Side-chain changes in a minibinder against a Campylobacterota type II secretion system protein

The starting design is a helical minibinder of 78 residues that sits with its second and third helices against the target, a type II secretion system protein from Campylobacterota.

Target sequence: MHLELTPEALLTQLGYSVTEQTLNQIKRIIENTEGLEKFLPHIPSFSDALAVEKGYLAMSNSEDYLKIKCDADINADNLAAFTELVSRWADKYKLALKKVDNKNTYYIIGLK

Starting design: GSLTPEELVRLVEAQGQSYTLELLKNAAKAYAAGDEEKFEELAQDLTNRLMGRPLDPGEPPKTYEEIYAAILEYVKQQ

In silico complex, binder last:
Amino acid sequence: MHLELTPEALLTQLGYSVTEQTLNQIKRIIENTEGLEKFLPHIPSFSDALAVEKGYLAMSNSEDYLKIKCDADINADNLAAFTELVSRWADKYKLALKKVDNKNTYYIIGLK
Amino acid sequence: GSLTPEELVRLVEAQGQSYTLELLKNAAKAYAAGDEEKFEELAQDLTNRLMGRPLDPGEPPKTYEEIYAAILEYVKQQ
């Protein structure tokens, strides 16, 4: 099922308040992340899958990208499942990821 | 008007998403550890998720500054 995702709907799906500030932030992320619009319809399913493994999506405060993050207290079994889940989705949807050194955090920097 | 730590917790719980409570808990851990960069990242993320929301239906929406200040006060008490 394809959803029409306005910036407002996307913010709601990501768990953000809809304000002028968050609207500007998500619009910059979409503009700065080549091909992201092709992945947007899958964000609800991705967010649901991440939550099972203690993961979630966030807007970066320092770069105009979405981040894939997990709970700081994630145990080793859940961390392995989280890492596998992220890899599986990136392979399927051709997400270009940049892992943050020493953190369980990935920037989505584009598609392909 | 300022937002109390107890009111902040109610606002986080009203968000209805479990990861916002985890964000608040992790911000407190980062603050206690003296990890200023991690605290700022987590506090800003949580603030962005909560700003613009009233605590009660008839109240004005909470601003970025109000939310961030309440987070800081909350973590100092933990």

All structures here are predictions, and each shift in binding is a computational assessment of the predicted interface, not a measurement.

From binder helix 2, Y19 and L23 rest on Y56 in a target strand, while E22 lies near target D71 and K29 pairs with target D73. From helix 3, E41 pairs with target K67 and K69, and D45, N48 and R49 gather around Y16 in a target loop. Binder Q15, M51 and R53 meet the same loop. Each step alters the best design so far, called the parent, and all changes are to binder residues.

Step 1. N26K and E41K, applied to the starting design, yield a far looser predicted binder. In the parent, N26 on helix 2 grazes target A72 and D73, and E41 on helix 3 forms salt bridges with target K67 and K69. The variant cannot be placed reliably. A lysine facing these lysines probably repels them, although N26K may also contribute.

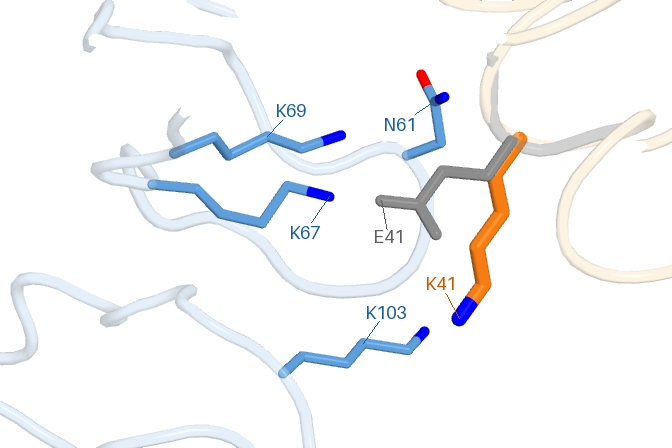
E41K overlaid on the parent's pose near target N61, K67, K69 and K103, with the old side chain gray, the new one orange and target residues blue. Here and below, any dashes link polar atoms that lie close in one sampled model; the text follows the consensus of the predictions, so the two can differ.

Step 2. K29M and L50F are evaluated together, and this binder is predicted to bind far more weakly than the parent. Methionine cannot keep the salt bridge from K29 on helix 2 to target D73, and phenylalanine adds bulk where L50 on helix 3 only brushes target S17. No dependable arrangement emerges, and either change could be responsible.

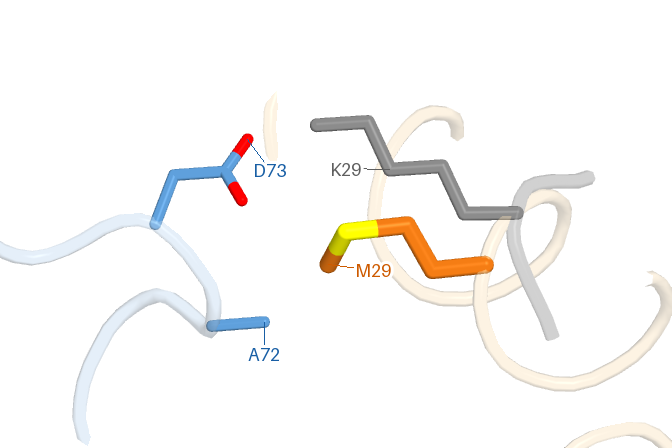
K29M overlaid on the parent's pose, beside target A72 and D73.

Step 3. Predicted binding to the target under Y64E is essentially preserved. This helix 4 position skims target Q21 as either tyrosine or glutamate, which suggests that it is too peripheral to matter much. Binder N48 gains a hydrogen bond to target Q21 without evident benefit, and the parent is retained.

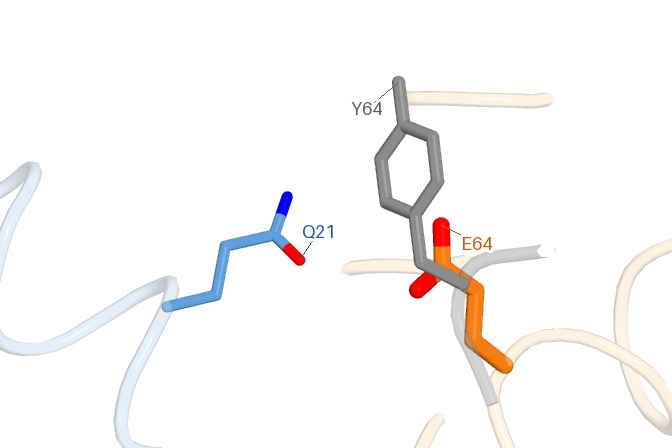
Y64E beside target Q21.

Step 4. Carrying Q17S and N48Q, the binder is expected to bind far worse than the parent. Binder Q17, in a loop, has only glancing contact with target T12 and G15, whereas N48 on helix 3 lies against target Y16. Glutamine keeps the amide but extends it by one carbon, which may spoil that fit. The variant's placement is uncertain, and Q17S cannot be excluded as a cause.

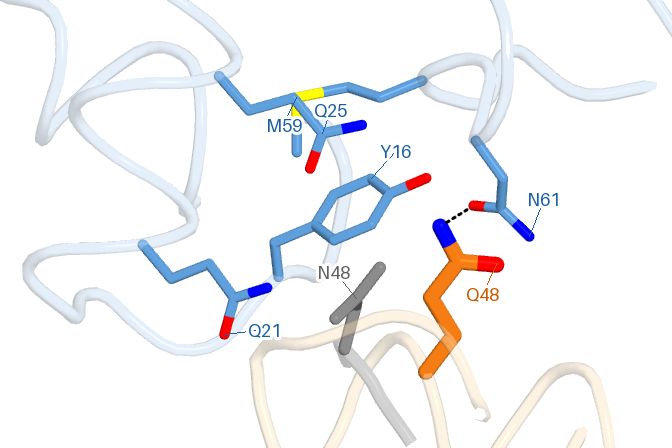
N48Q among target Y16, Q21, Q25, M59 and N61.

Step 5. Q44V and R53E together yield a much looser binder in the prediction. Q44 on helix 3 scarcely reaches target N61, and the binder's loop residue R53 hydrogen-bonds to target S17. Valine is poorly suited to helices, and glutamate replaces a long hydrogen-bond donor with a shorter acceptor. Either could explain why the variant finds no convincing position.

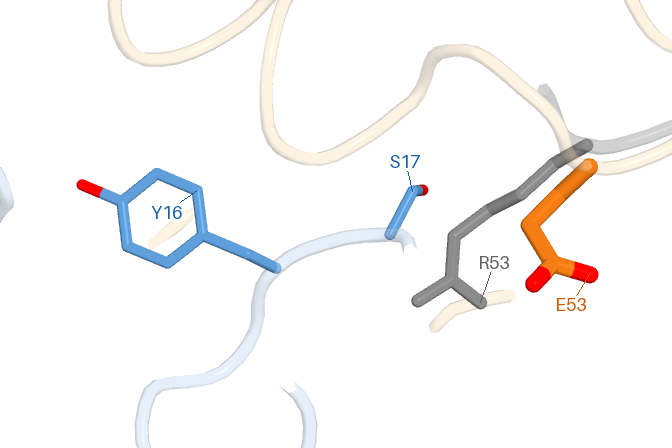
R53E overlaid on the parent's pose, with target Y16 and S17.

Step 6. M51R, evaluated alone, is predicted to bind much more weakly than the parent. In the loop after helix 3, M51 lays its side chain on target T19 and hydrogen-bonds through its backbone to target S17. Arginine offers the same backbone groups, so its charge or length is the likelier problem, but there is no trustworthy complex to show how.

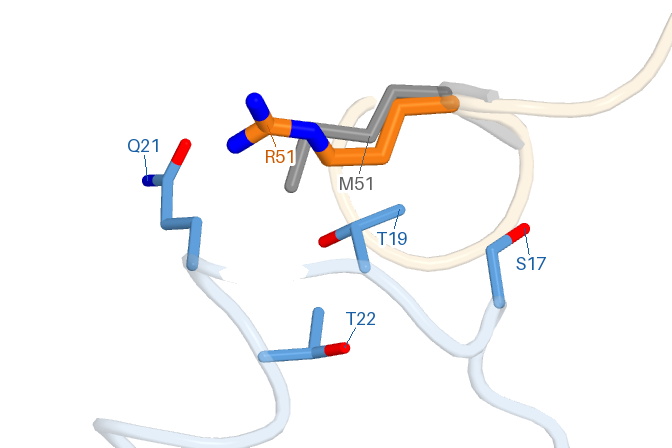
M51R overlaid on the parent's pose, with target S17, T19, Q21 and T22.

Step 7. Under R53L, computed binding to the target is impaired. The binder's loop arginine hydrogen-bonds to target S17, whereas leucine has no polar side-chain group and hardly meets that serine. The lost bond is the probable cost.

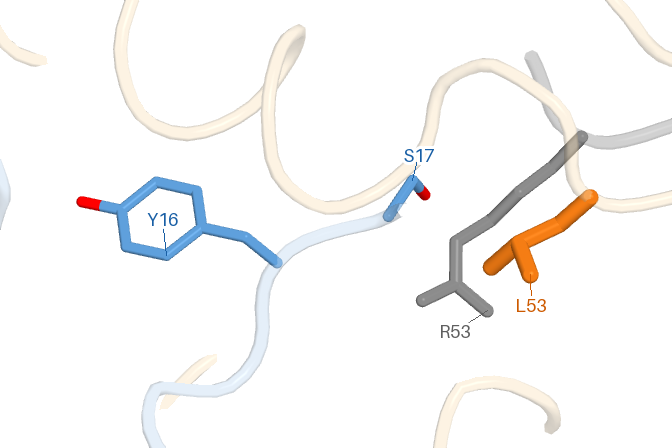
R53L next to target Y16 and S17.

Step 8. With Q15N and N48Q, the binder is modelled as binding far worse than the parent. Q15 on helix 1 hydrogen-bonds to the backbone of target G15, which the shorter asparagine may not reach, and position 48 is again lengthened beside target Y16. The binding geometry is unresolved. Together with step 4, this casts suspicion on N48Q without isolating it.

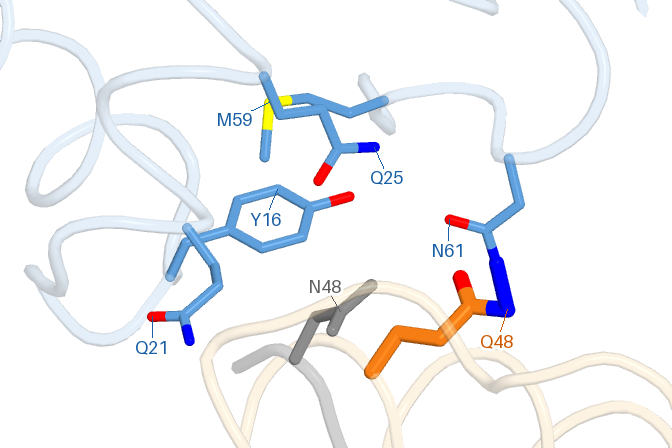
N48Q with target Y16, Q21, Q25, M59 and N61 around it.

Step 9. Applying E41Q and R53N yields a far looser predicted binder. Glutamine keeps the shape of binder E41 but lacks the charge that pairs with target K67 and K69. Asparagine may fall short of target S17, which binder R53 reaches. With no reliable structure, the two possible losses cannot be weighed separately.

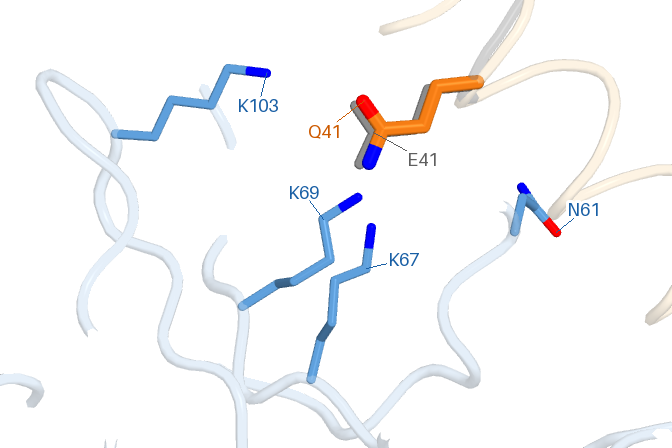
E41Q overlaid on the parent's pose, with target N61, K67, K69 and K103.

Step 10. Q15L and D45V are evaluated, and the variant is expected to bind far more weakly than the parent. Binder Q15 hydrogen-bonds to the backbone of target G15, and D45 on helix 3 to target Y16. Neither hydrophobic replacement can make such a bond, which plausibly explains the lack of a well-defined complex.

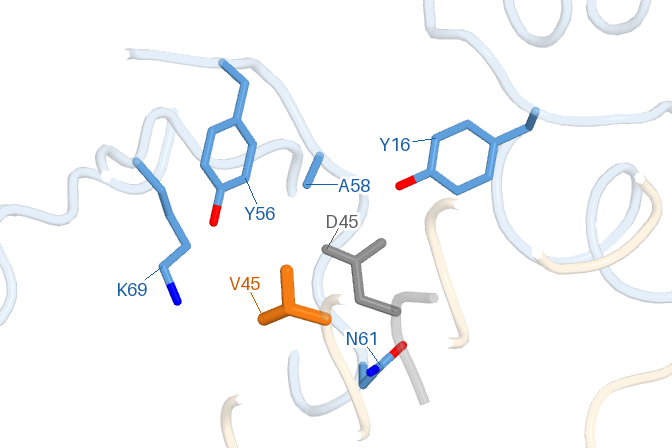
D45V among target Y16, Y56, A58, N61 and K69.

Step 11. Predicted binding under K38E is improved. K38 on helix 3 merely brushes target A72, whereas E38 forms salt bridges with target K69 and K103. Binder E41 gives up target K69, keeps K67, and now lies against N61 and hydrogen-bonds to its backbone, while binder N26 settles on target A72. A further acid appears to suit this lysine-rich patch. The variant becomes the parent.

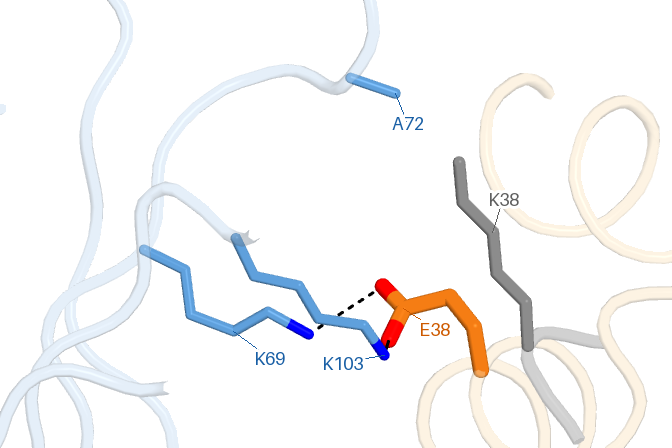
K38E with target K69, A72 and K103.

Step 12. Carrying E41R and Q44D, the binder is predicted to bind far worse than the new parent. Both helix 3 positions originally touch target N61, and E41 also pairs with target K67. The variant has no credible placement. As in step 1, a positive residue facing the target's lysines is a likely cause, though the shorter, charged D44 may add to it.

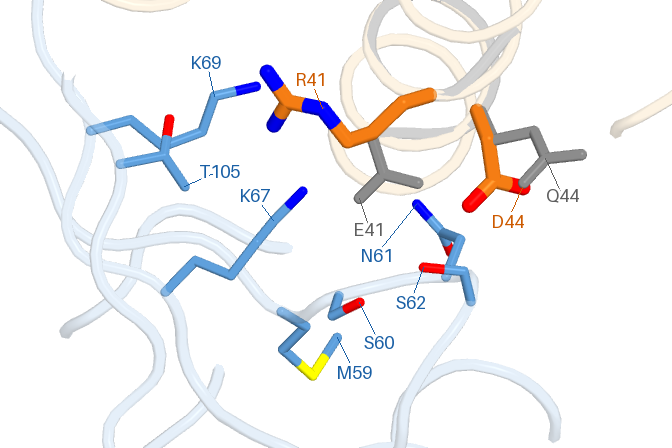
E41R and Q44D overlaid on the parent's pose, with target M59, S60, N61, S62, K67, K69 and T105.

Step 13. E22I and M51E, applied to the parent, yield a far tighter predicted binder. E22 on helix 2 holds a negative charge close to target D71, whereas I22 fits against target K54, Y56 and D71. Along the same helix, K25 gains a salt bridge to target D71, and N26 and K29 gain hydrogen bonds to the target backbone at C70 and A72, respectively. In the binder's loop, E51 keeps the backbone bond to target S17 but leaves target T19. Binder Y19 loses its bond to target L14, and Q44 its contact with target N61. Relief of repulsion is a reasonable explanation, but neither change is tested alone. Both are carried forward.

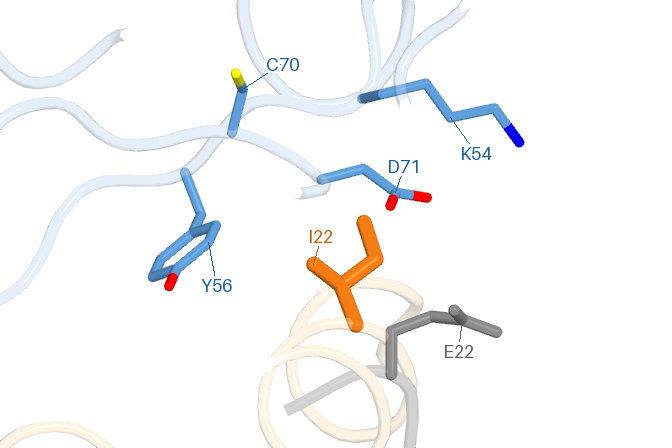
E22I with target K54, Y56, C70 and D71.

Step 14. Y19F and A28L are evaluated, and this binder is computed to bind much more weakly than the parent. On helix 2, Y19 rests on target Y56, while A28 has no consistent target contact. Phenylalanine removes the hydroxyl that presumably reaches the backbone of target L14 in the starting design, but the parent already lacks that bond. Leucine might instead disturb the binder's own packing. The variant cannot be positioned with confidence, and the contacts leave the cause open.

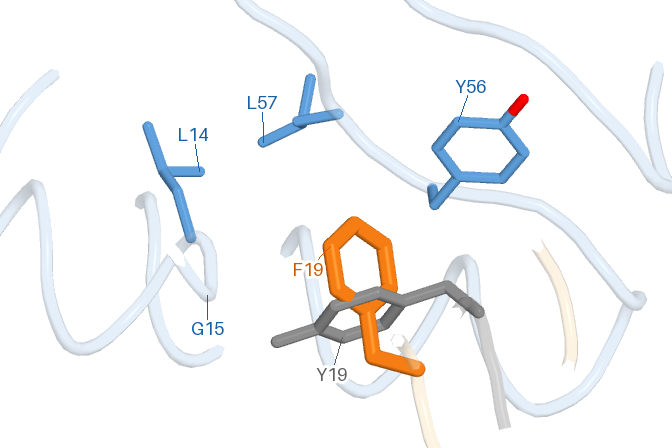
Y19F with target L14, G15, Y56 and L57.

Step 15. Under L23I and T47I, modelled binding to the target is improved. Position 23 on helix 2 lies on target Y56 before and after, and position 47 on helix 3 has no lasting target contact in either form, so the direct contacts do not explain the gain. The helices may settle differently: binder Y19 regains its bond to target L14, K29 leans on target D73, and Q44 returns to target N61. In exchange, binder I22, K25 and R49 lose their interactions with target Y56, D71 and G15, respectively. Both changes are kept.

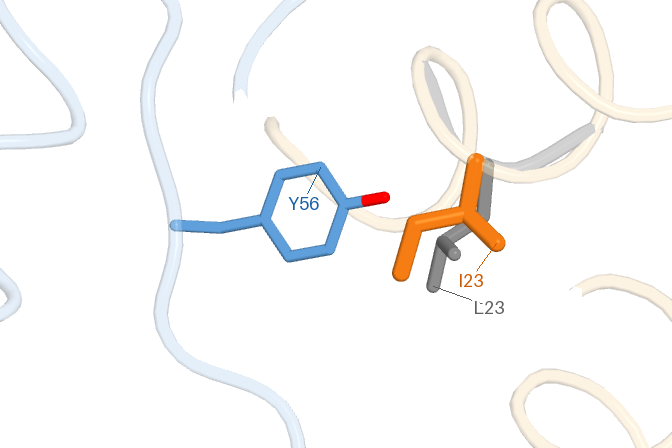
L23I beside target Y56.

Step 16. Carrying I23E and K29R, the binder is expected to bind far worse than the parent. On helix 2, E23 still touches target Y56, but a carboxylate is probably costly to bury against that ring. R29 keeps the salt bridge to target D73 but loses the lysine's packing and hydrogen bond at target A72. Binder Q15 and Y19 lose their bonds to the target backbone, Y19 instead resting on target L14 and G15, and binder I22 shifts from target K54 to Y56. Either change may drive the decline, and neither is kept.

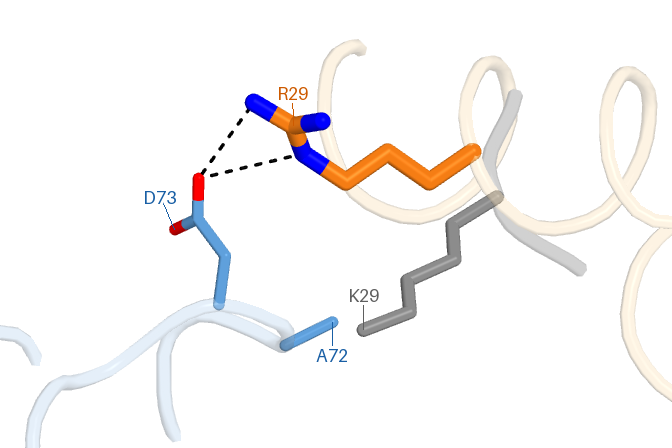
K29R beside target A72 and D73.

The best design is that of step 15, which carries E22I, L23I, K38E, T47I and M51E. Its interface is modelled with confidence, and it is predicted to bind far better than the starting design.

Final design: GSLTPEELVRLVEAQGQSYTLIILKNAAKAYAAGDEEEFEELAQDLINRLEGRPLDPGEPPKTYEEIYAAILEYVKQQ

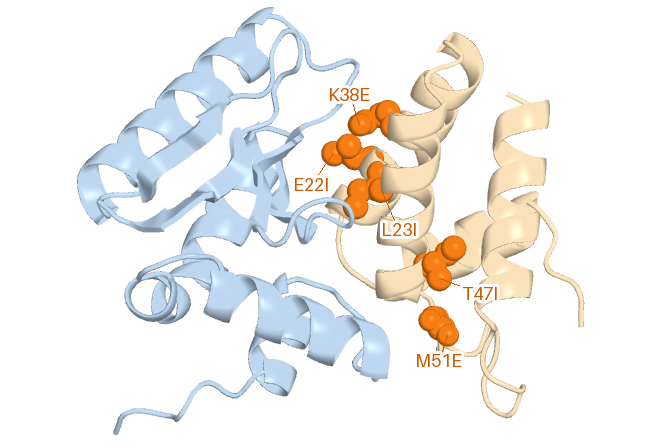
The whole final complex, with the target pale blue, the binder pale orange and the side chains that differ from the start as orange spheres.

The predictions favor a binder that matches three regions of this target. At the lysine patch of target K67, K69 and K103, they favor glutamates at binder positions 38 and 41. K38E helps on its own, and every variant that replaces E41 fares far worse, though always alongside another change.

Around target Y56 and C70 to D73, they favor tyrosine at binder position 19 and hydrophobic side chains such as isoleucine at 22 and 23. Beside these, binder N26 bonds to the target backbone and K29 pairs with target D73. Acids at 22 or 23 appear best avoided, on the evidence of paired changes.

Along target L14 to S17, they favor polar side chains of the right reach: binder Q15 and R49 for the target backbone, and binder D45, N48 and R49 around target Y16. Variants that resize the amides or substitute hydrophobic residues here fare poorly. In the adjoining binder loop, position 51 bonds through its backbone and accommodates methionine or glutamate, while single changes argue against arginine at 51 and leucine at 53.